# Side-chain swaps in a nanobody against a DUF6150 protein

A phenylalanine on one of the target's strands is the landmark of this site, since every binding loop of the starting nanobody rests against it. Other aromatic rings and several acidic side chains lie nearby. The target is a DUF6150 family protein from an unclassified Reichenbachiella, possibly just one domain of it.

Target sequence: MISLILFLIFLPWTGFSPSGSQFDPCEIYGKVYVESNPRYAHFRVYEDDSEAFADIIIFDEENTLYADEPGHWSFVDDRDFADVYIYFEKDRNLADFAVYYTDYASFAGCNR

Starting nanobody: EVQLVESGGGLVQAGGSLRLSCVASGITISKKYMAWYRQPPGNERDWVATIVLRATHYADSVKGRFTVSRDNAKNTLYLQMNSLEPEDTATYYCWDFKLDIWGQGTLVTVSS

Co-folded model of the target and the binder:
């Protein structure tokens, strides 16, 4: 279960928005379900064609048991078996983070 | 220039099968979020099926009868339609999520 963490109390002048969750995209892994409605997704995600701009490099694990470390995602067809629900955004500025797909499991993970 | 070109439509008797193709040029569709839609005569465009990586989702009305798949070597998206019914009569469109582009459509007519 992904918990939304309540936001830091800022001094009056901060522009920090509490609408987003405090999370590290570099910690996300597991069974992933793609939502068609952003209201039902945990995260808004931008798929970037450039590795350089991605926050996390994703390897699509065919066997869900191997989706067990950051960047190792297994895309599933059944929402009830997913660990994470994502919604794909067309505009990077609307996304919580960006991903890049790799064909090589050893390249998957944090891109910071 | 980026293009999606559908083919494989035609006239088929109820209970029959067709395989639609959507050939992409100017983009590589491997792993991309893509979908099939259809527009019955005189009606709005309806979602049929979605594919992203290996994950697939289907409208209830076609689940178990239609299969979306992708051949990366041919840069082609497929829709295998089995057990066709007259209500499947529509123009079928291929759609790319990221670029928000559509093919020209291919007409499927299912006669009783």
């Amino acid at each position: 279960m992904i918990s939304l963490i309540l936001f830091l109390i800022f001094l009056p002048w901060t522009g920090f928005s509490p609408s987003g969750s405090q999370f590290d995209p570099c910690e996300i892994y597991g069974k992933v379900y793609v939502e068609s409605n952003p209201r039902y997704a945990h995260f808004r995600v931008y798929e970037d064609d450039s590795e350089a701009f991605a926050d996390i490099i994703i390897f699509d694990e065919e066997n869900t048991l191997y989706a067990d470390e950051p960047g190792h995602w297994s895309f599933v067809d059944d929402r009830d078996f997913a660990d994470v629900y994502i919604y794909f955004e067309k505009d990077r500025n609307l996304a919580d983070f960006a991903v890049y797909y790799t064909d090589y499991a050893s390249f998957a993970g944090c891109n910071r | 220039e980026v293009q999606l070109v559908e083919s494989g439509g035609g006239l088929v008797q109820a209970g029959g099968s067709l395989r639609l193709s959507c050939v992409a040029s100017g983009i590589t569709i491997s792993k991309k979020y893509m979908a099939w839609y259809r527009q019955p005569p005189g009606n709005e465009r309806d979602w049929v099926a979605t594919i992203v990586l290996r994950a697939t989702h289907y409208a209830d009305s076609v689940k178990g009868r239609f299969t979306v798949s992708r051949d990366n070597a041919k840069n082609t998206l497929y829709l295998q339609m089995n057990s066709l019914e007259p209500e499947d009569t529509a123009t079928y469109y291929c759609w790319d999520f990221k670029l928000d582009i559509w093919g020209q459509g291919t007409l499927v007519t299912v006669s009783s």

All structures and binding outcomes here are computed, not measured. Residues are numbered sequentially along each chain, without an antibody numbering scheme. Each mutant is made from the best design so far, the baseline, and compared with it.

## L53Y

The binder's Leu53, in CDR2, lies against the target's Asp60, Phe75 and Tyr101. Does L53Y give the target a stronger predicted partner?

Prediction: Yes, a far stronger one, and it becomes the baseline.

Tyr53 keeps those contacts, reaches the landmark Phe88 and hydrogen-bonds to the target's Glu47. A ring with a polar tip seems to suit this aromatic and acidic patch, even though the binder's Lys32 and Lys98 lose salt bridges.

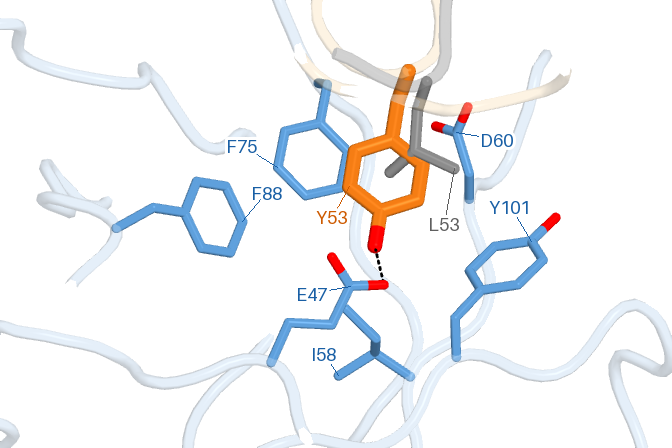
L53Y among the target's Glu47, Phe75, Phe88 and Tyr101, with the old side chain gray, the new one orange and target residues blue. Here and below, any dashes link polar atoms that lie close in one sampled model; the text counts only contacts that most of the models share.

## V52I and Y53L

The binder's Val52 touches the target's Val34 and Phe88, while Tyr53 bonds to Glu47 amid the target's rings. Would a mutant with V52I and Y53L be expected to bind more weakly or more strongly?

Prediction: Far more weakly, most likely.

No reliable binding pose emerges. Leu53 undoes the earlier gain, which may be explanation enough, so the effect of Ile52 remains unknown.

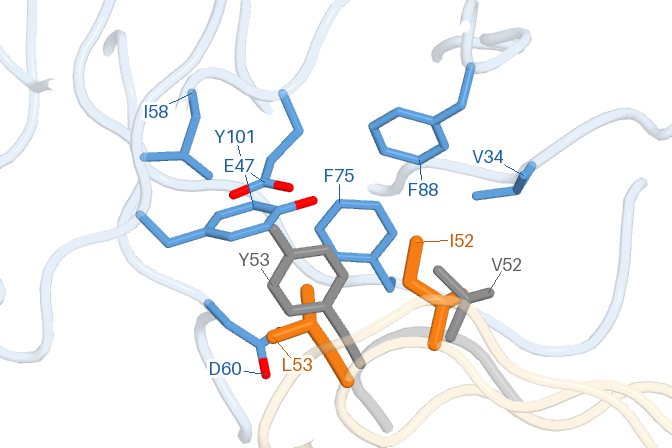
V52I and Y53L beside the target's Val34, Glu47, Phe75 and Phe88.

## R54L

The binder's Arg54, in CDR2, forms a salt bridge with the target's Asp60 and leans on Glu62. How does R54L compare with the baseline in predicted affinity?

Prediction: It falls far short.

The mutant cannot be placed on the target with confidence. Leucine offers only hydrocarbon to this acidic loop, probably leaving Asp60 without a polar partner.

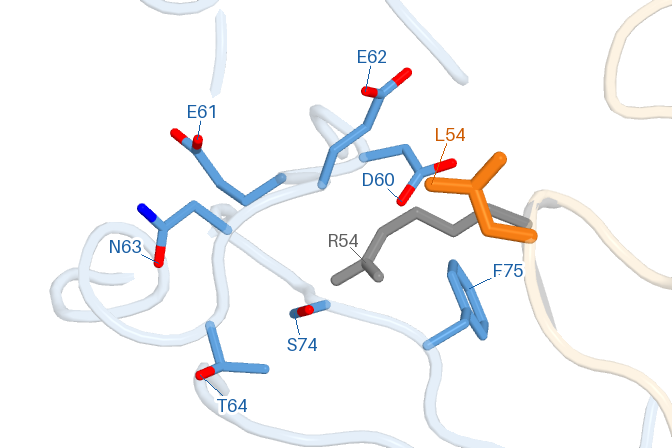
R54L near the target's Asp60, Glu61 and Glu62.

## Y53L and F97R

Y53L removes the binder's hydrogen bond to Glu47, and F97R replaces a CDR3 ring lying on the target's Phe88, Glu89 and Lys90. Is this mutant expected to hold on more tightly?

Prediction: Seemingly not; its grip loosens greatly.

Its position on the target is uncertain. Both swaps take a ring away from Phe88, but their shares of the loss cannot be separated.

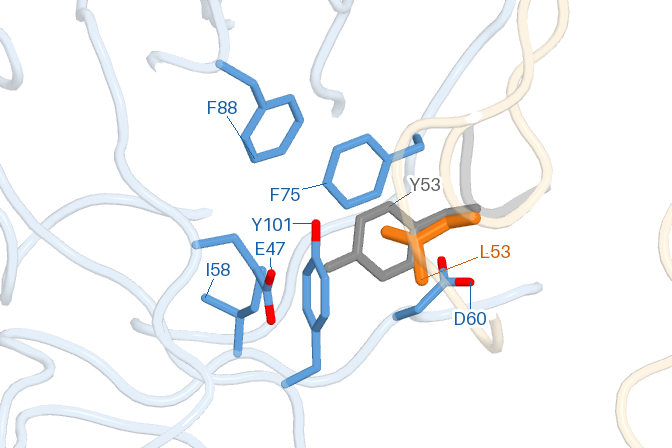
Y53L with the target's Glu47, Phe75, Phe88 and Tyr101.

## Y53A

The binder's Tyr53 spans the target's Glu47, Asp60, Phe75, Phe88 and Tyr101. Would predicted binding be better or worse after Y53A?

Prediction: Much worse, apparently.

No dependable complex appears. A methyl group presumably can neither fill the space between the rings nor reach Glu47.

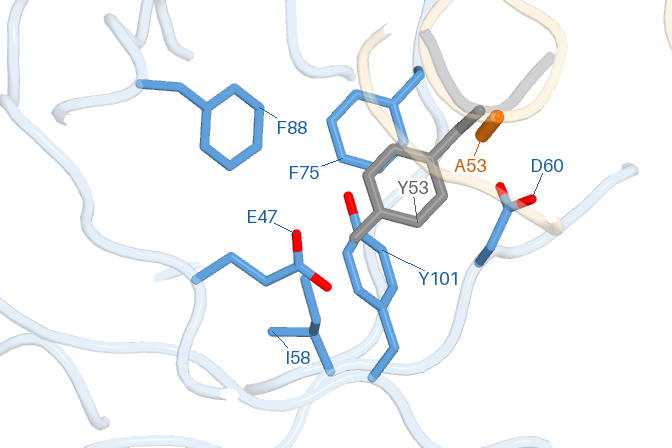
Y53A amid the target's Glu47, Asp60, Phe75, Phe88 and Tyr101.

## Y33L

The binder's Tyr33, in CDR1, rests on the target's Phe88. Is Y33L bad news for predicted binding?

Prediction: Yes, very bad news.

The model finds no convincing pose. Leucine is hydrophobic too, so the broad, flat shape of tyrosine may be what matters here.

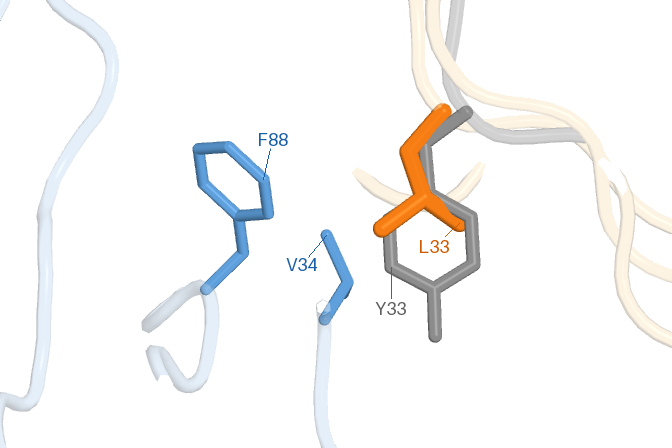
Y33L next to the target's Val34 and Phe88.

## H57D

The binder's His57, in CDR2, touches the target's own Tyr33 and its Asp77, hydrogen-bonding to the latter's backbone. Does H57D make a stronger predicted partner?

Prediction: No, a far weaker one.

The pose becomes unreliable. Aspartate puts a negative charge near Asp77 and cannot donate a hydrogen bond, and either could contribute.

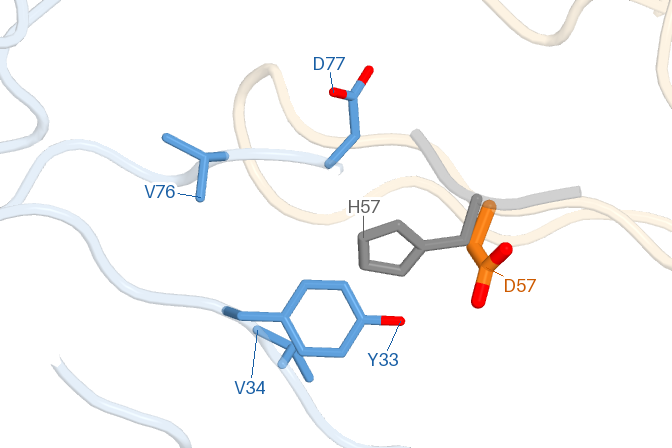
H57D near the target's Tyr33, Val34 and Asp77.

## R54Y

The binder's Arg54 still pairs with the target's Asp60, alongside Glu62. Would R54Y be expected to weaken binding or strengthen it?

Prediction: Weaken it greatly, most likely.

No trustworthy pose is found. Tyrosine can donate a hydrogen bond, but its large, rigid ring may hold the hydroxyl in the wrong place for Asp60.

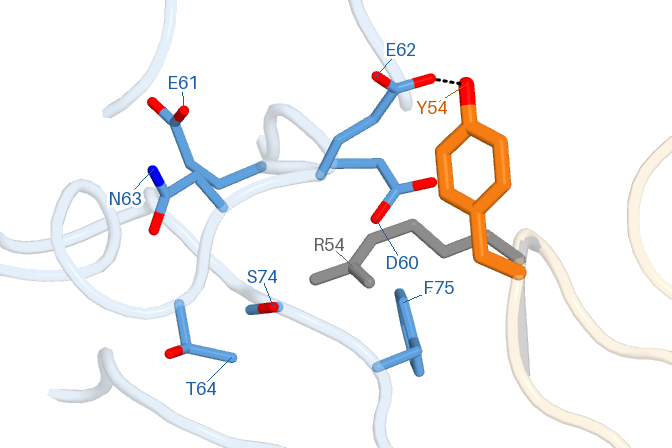
R54Y by the target's Asp60, Glu62 and Phe75.

## K31H

The binder's Lys31, in CDR1, lies along the target's Tyr101. How does the predicted affinity of K31H compare with the baseline's?

Prediction: It outperforms the baseline by a wide margin and replaces it.

His31 stays on Tyr101 and adds a hydrogen bond to the target's Glu47. As at position 53, a ring with a polar group seems to serve aromatic and acidic neighbors together. Elsewhere, the binder's Lys32 regains its salt bridge to the target's Asp49, Tyr53 reaches Ile58, and the backbone of Phe97 bonds to Lys90.

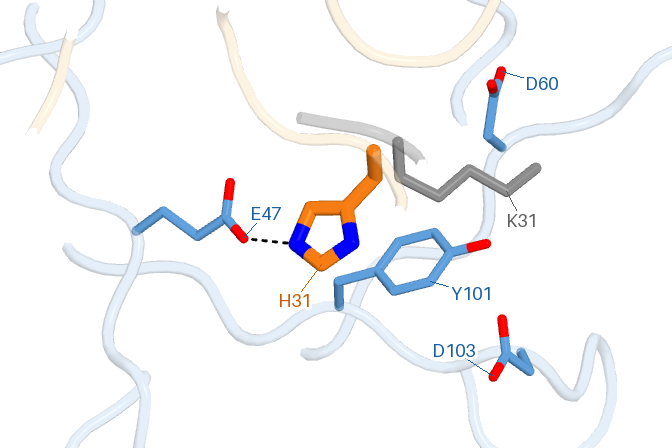
K31H with the target's Glu47, Asp60, Tyr101 and Asp103.

## Y53G

The binder's Tyr53 now bonds to the target's Glu47 and touches Ile58, Asp60, Phe75, Phe88 and Tyr101. Is the Y53G mutant expected to hold the target more tightly?

Prediction: Seemingly not; its grip is far looser.

Gly53 only grazes Asp60 and Phe75. The binder's His31 switches its hydrogen bond from Glu47 to Asp60, and Arg54 loses its backbone-mediated bonds with Asp60. The tyrosine may therefore also help position its neighbors.

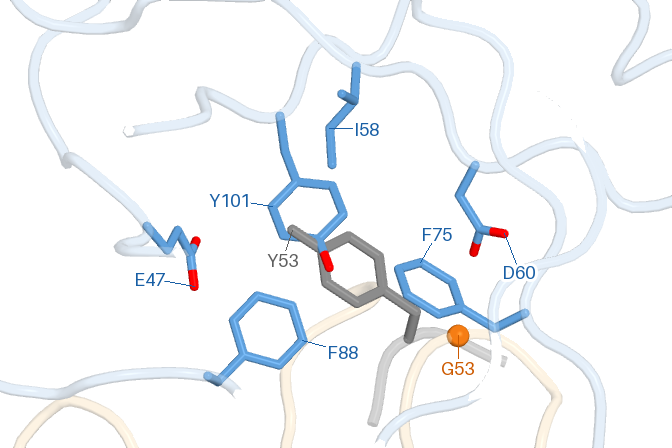
Y53G among the target's Glu47, Ile58, Asp60, Phe75 and Phe88.

## R54N

In this baseline, the binder's Arg54 holds the target's Asp60 through a salt bridge and backbone hydrogen bonds, and touches Glu62. Would predicted binding be better or worse after R54N?

Prediction: Neither; it should be similar, and the baseline stays.

Asn54 hydrogen-bonds to Asp60 through both side chain and backbone. Its salt bridge is gone, as is the one from the binder's Lys32 to Asp49. A compact polar group apparently can stand in for the charge.

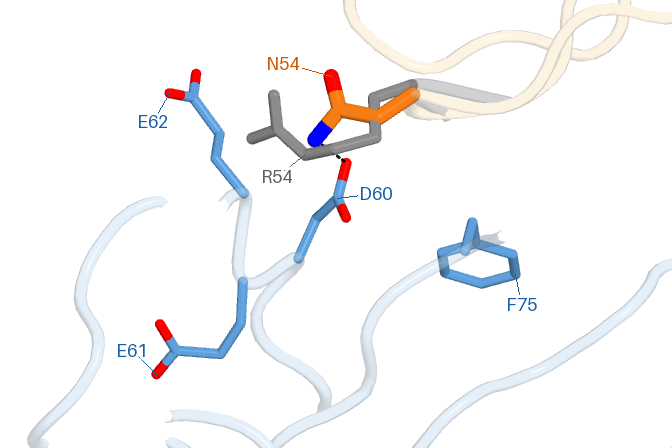
R54N beside the target's Asp60, Glu61 and Glu62.

## R54H

R54H puts an imidazole ring in place of the binder's arginine at the target's Asp60 and Glu62. Is that bad news for predicted binding?

Prediction: No, neither good nor bad, so Arg54 remains.

His54 hydrogen-bonds to Asp60, touches the target's Ser74 and Phe75, and bonds to the backbone of Phe75. The binder's Lys32 again loses Asp49. The extra contacts bring no net gain, suggesting that satisfying Asp60 is this position's main job.

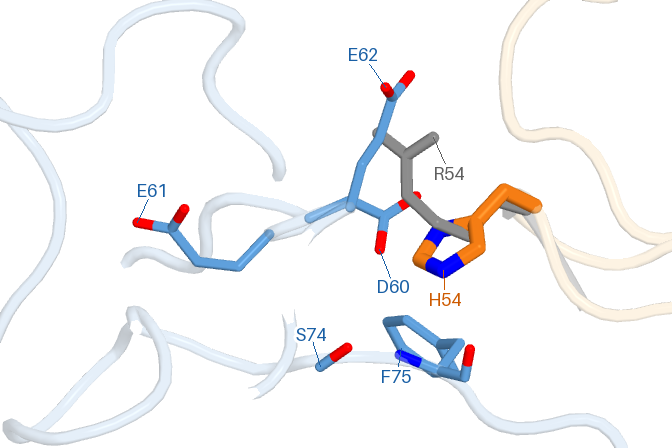
R54H with the target's Asp60, Ser74 and Phe75.

## Y53F

Y53F removes only the hydroxyl of the binder's Tyr53, which bonds to the target's Glu47 while the ring nestles among Phe75, Phe88 and Tyr101. Does the target get a stronger predicted partner?

Prediction: No, a much weaker one.

Phe53 keeps all the packing contacts but loses the hydrogen bond. This is the cleanest evidence that the bond matters, perhaps because covering a carboxylate without supplying a donor is costly.

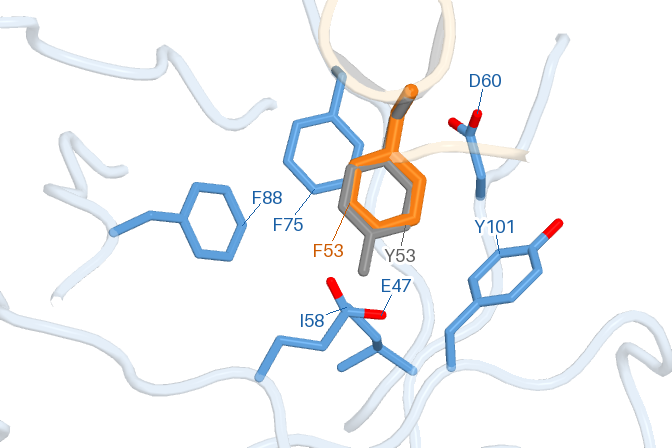
Y53F amid the target's Glu47, Ile58, Phe75, Phe88 and Tyr101.

## H57V

The binder's His57 sits against the target's Tyr33 and Asp77. Would the H57V mutant be expected to bind more weakly or more strongly?

Prediction: Much more weakly, most likely.

Val57 makes no lasting contact with the target. Like aspartate, it is short and lacks a side-chain donor, so reach and polarity may both count here.

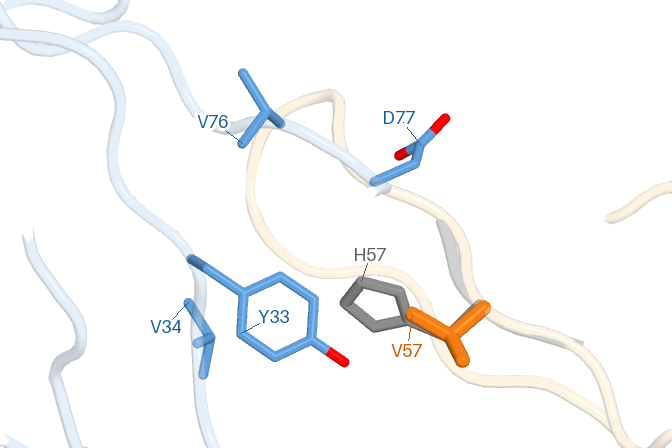
H57V near the target's Tyr33, Val76 and Asp77.

## R54S and H57Q

R54S shortens the binder's link to the target's Asp60 and Glu62, while H57Q replaces the ring touching the target's Tyr33 and Asp77. How does this mutant compare in predicted affinity?

Prediction: It outperforms the baseline, and both swaps are carried forward.

Ser54 hydrogen-bonds to Asp60 through its side chain and backbone. Gln57 stays on the target's Tyr33 and bonds to the backbone of Val34. The binder's Lys32 lets go of Asp49, and Lys98 of Tyr46. Both new side chains plausibly supply well-placed polar groups, but neither is tested alone, so the credit belongs to the pair.

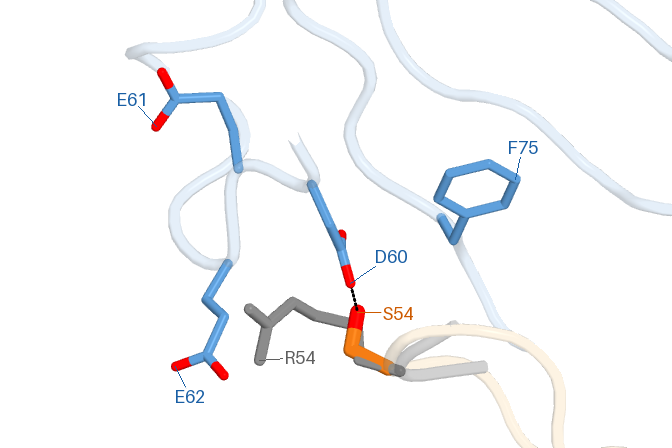
R54S beside the target's Asp60, Glu62 and Phe75.

## V52L and S54K

The binder's Val52 rests on the target's Val34 and Phe88, and Ser54 bonds to Asp60. Are V52L and S54K together expected to tighten the hold?

Prediction: Seemingly not; the grip loosens sharply.

The mutant has no well-defined pose. Leucine might crowd Val34 and Phe88, or lysine might fit Asp60 poorly, though the similarly long arginine is tolerated. The cause stays unresolved.

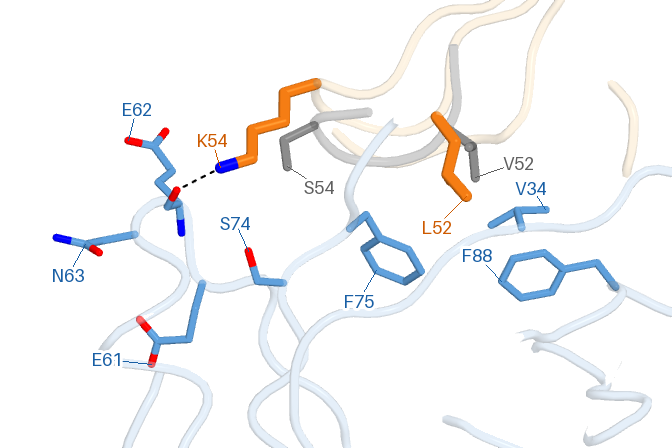
V52L and S54K near the target's Val34, Glu62, Phe75 and Phe88.

## Y33D

The binder's Tyr33 now covers the target's Val34 as well as Phe88. Would predicted binding be better or worse after Y33D?

Prediction: Far worse, apparently.

No credible pose results. Aspartate brings charge to a hydrophobic patch and, like leucine, lacks the ring that seems to be needed.

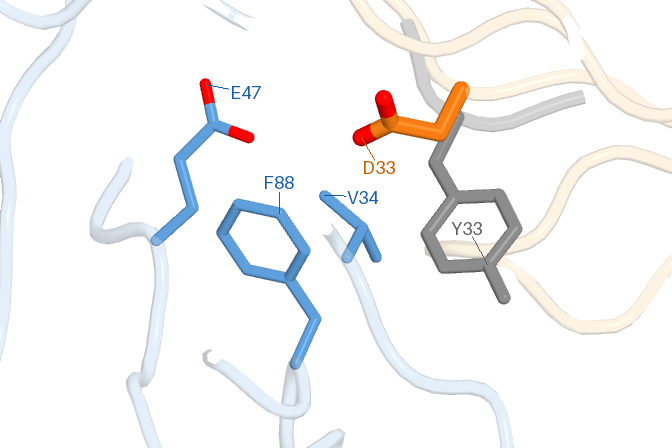
Y33D, laid onto the baseline's pose, with the target's Val34, Glu47 and Phe88.

## Y53W

The binder's Tyr53 bonds to the target's Glu47 and fits against Ile58, Asp60 and the surrounding rings. Is Y53W bad news for predicted binding?

Prediction: Yes, though less so than the other replacements of Tyr53.

Trp53 keeps a hydrogen bond to Glu47 and reaches the target's Trp73 and Val99, but leaves Asp60. The binder's Lys32 recovers Asp49, while Ala55 loses the target's Val76 and Thr56 its backbone bond to Asp77. The larger ring probably nudges CDR2 out of place.

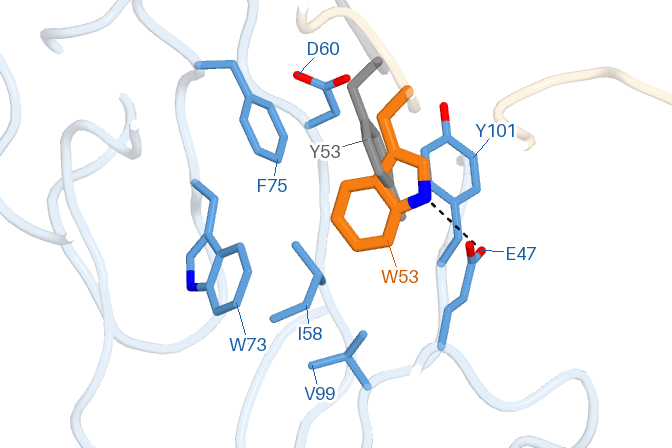
Y53W among the target's Glu47, Trp73, Phe75, Val99 and Tyr101.

## What this target wants from a binder

The best design carries K31H, L53Y, R54S and H57Q. It has a confidently modelled interface and is predicted to bind far better than the starting nanobody.

Final nanobody: EVQLVESGGGLVQAGGSLRLSCVASGITISHKYMAWYRQPPGNERDWVATIVYSATQYADSVKGRFTVSRDNAKNTLYLQMNSLEPEDTATYYCWDFKLDIWGQGTLVTVSS

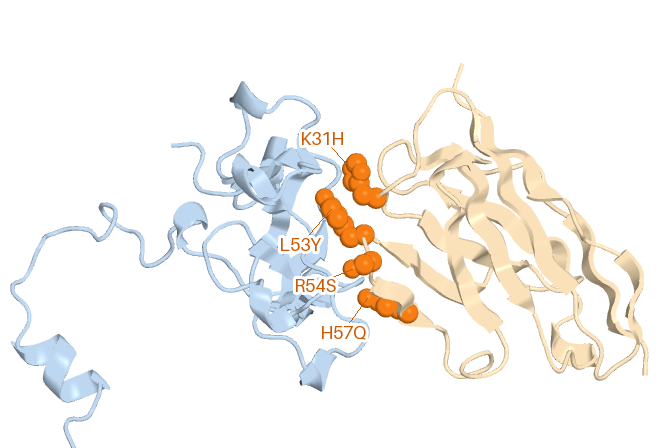
The whole final complex, with the target pale blue, the binder pale orange and the side chains that differ from the start as orange spheres.

Above all, the predictions favor rings that also hydrogen-bond to the target's Glu47: the binder's Tyr53 in the aromatic patch and His31 against Tyr101. Position 53 needs both the donor and the right size, so avoid smaller residues, phenylalanine and tryptophan.

Around the target's Phe88, they favor keeping the binder's Tyr33 over leucine or aspartate. Val52 and Phe97 also cover that ring, but are only ever changed alongside other swaps, so their importance is less certain.

At binder position 54, they favor a polar partner for the target's Asp60. Arginine, asparagine and histidine perform alike, and serine does well in combination with Gln57, while leucine and tyrosine are best avoided. At position 57, they favor histidine or glutamine reaching the target's Tyr33 over short aspartate or valine.

The binder's Lys98 and Asp100 keep salt bridges to the target's Asp49 and Lys90, though neither is tested. Despite the site's acidity, the predicted gains come with neutral hydrogen bonds and well-fitted rings, and none comes from adding positive charge.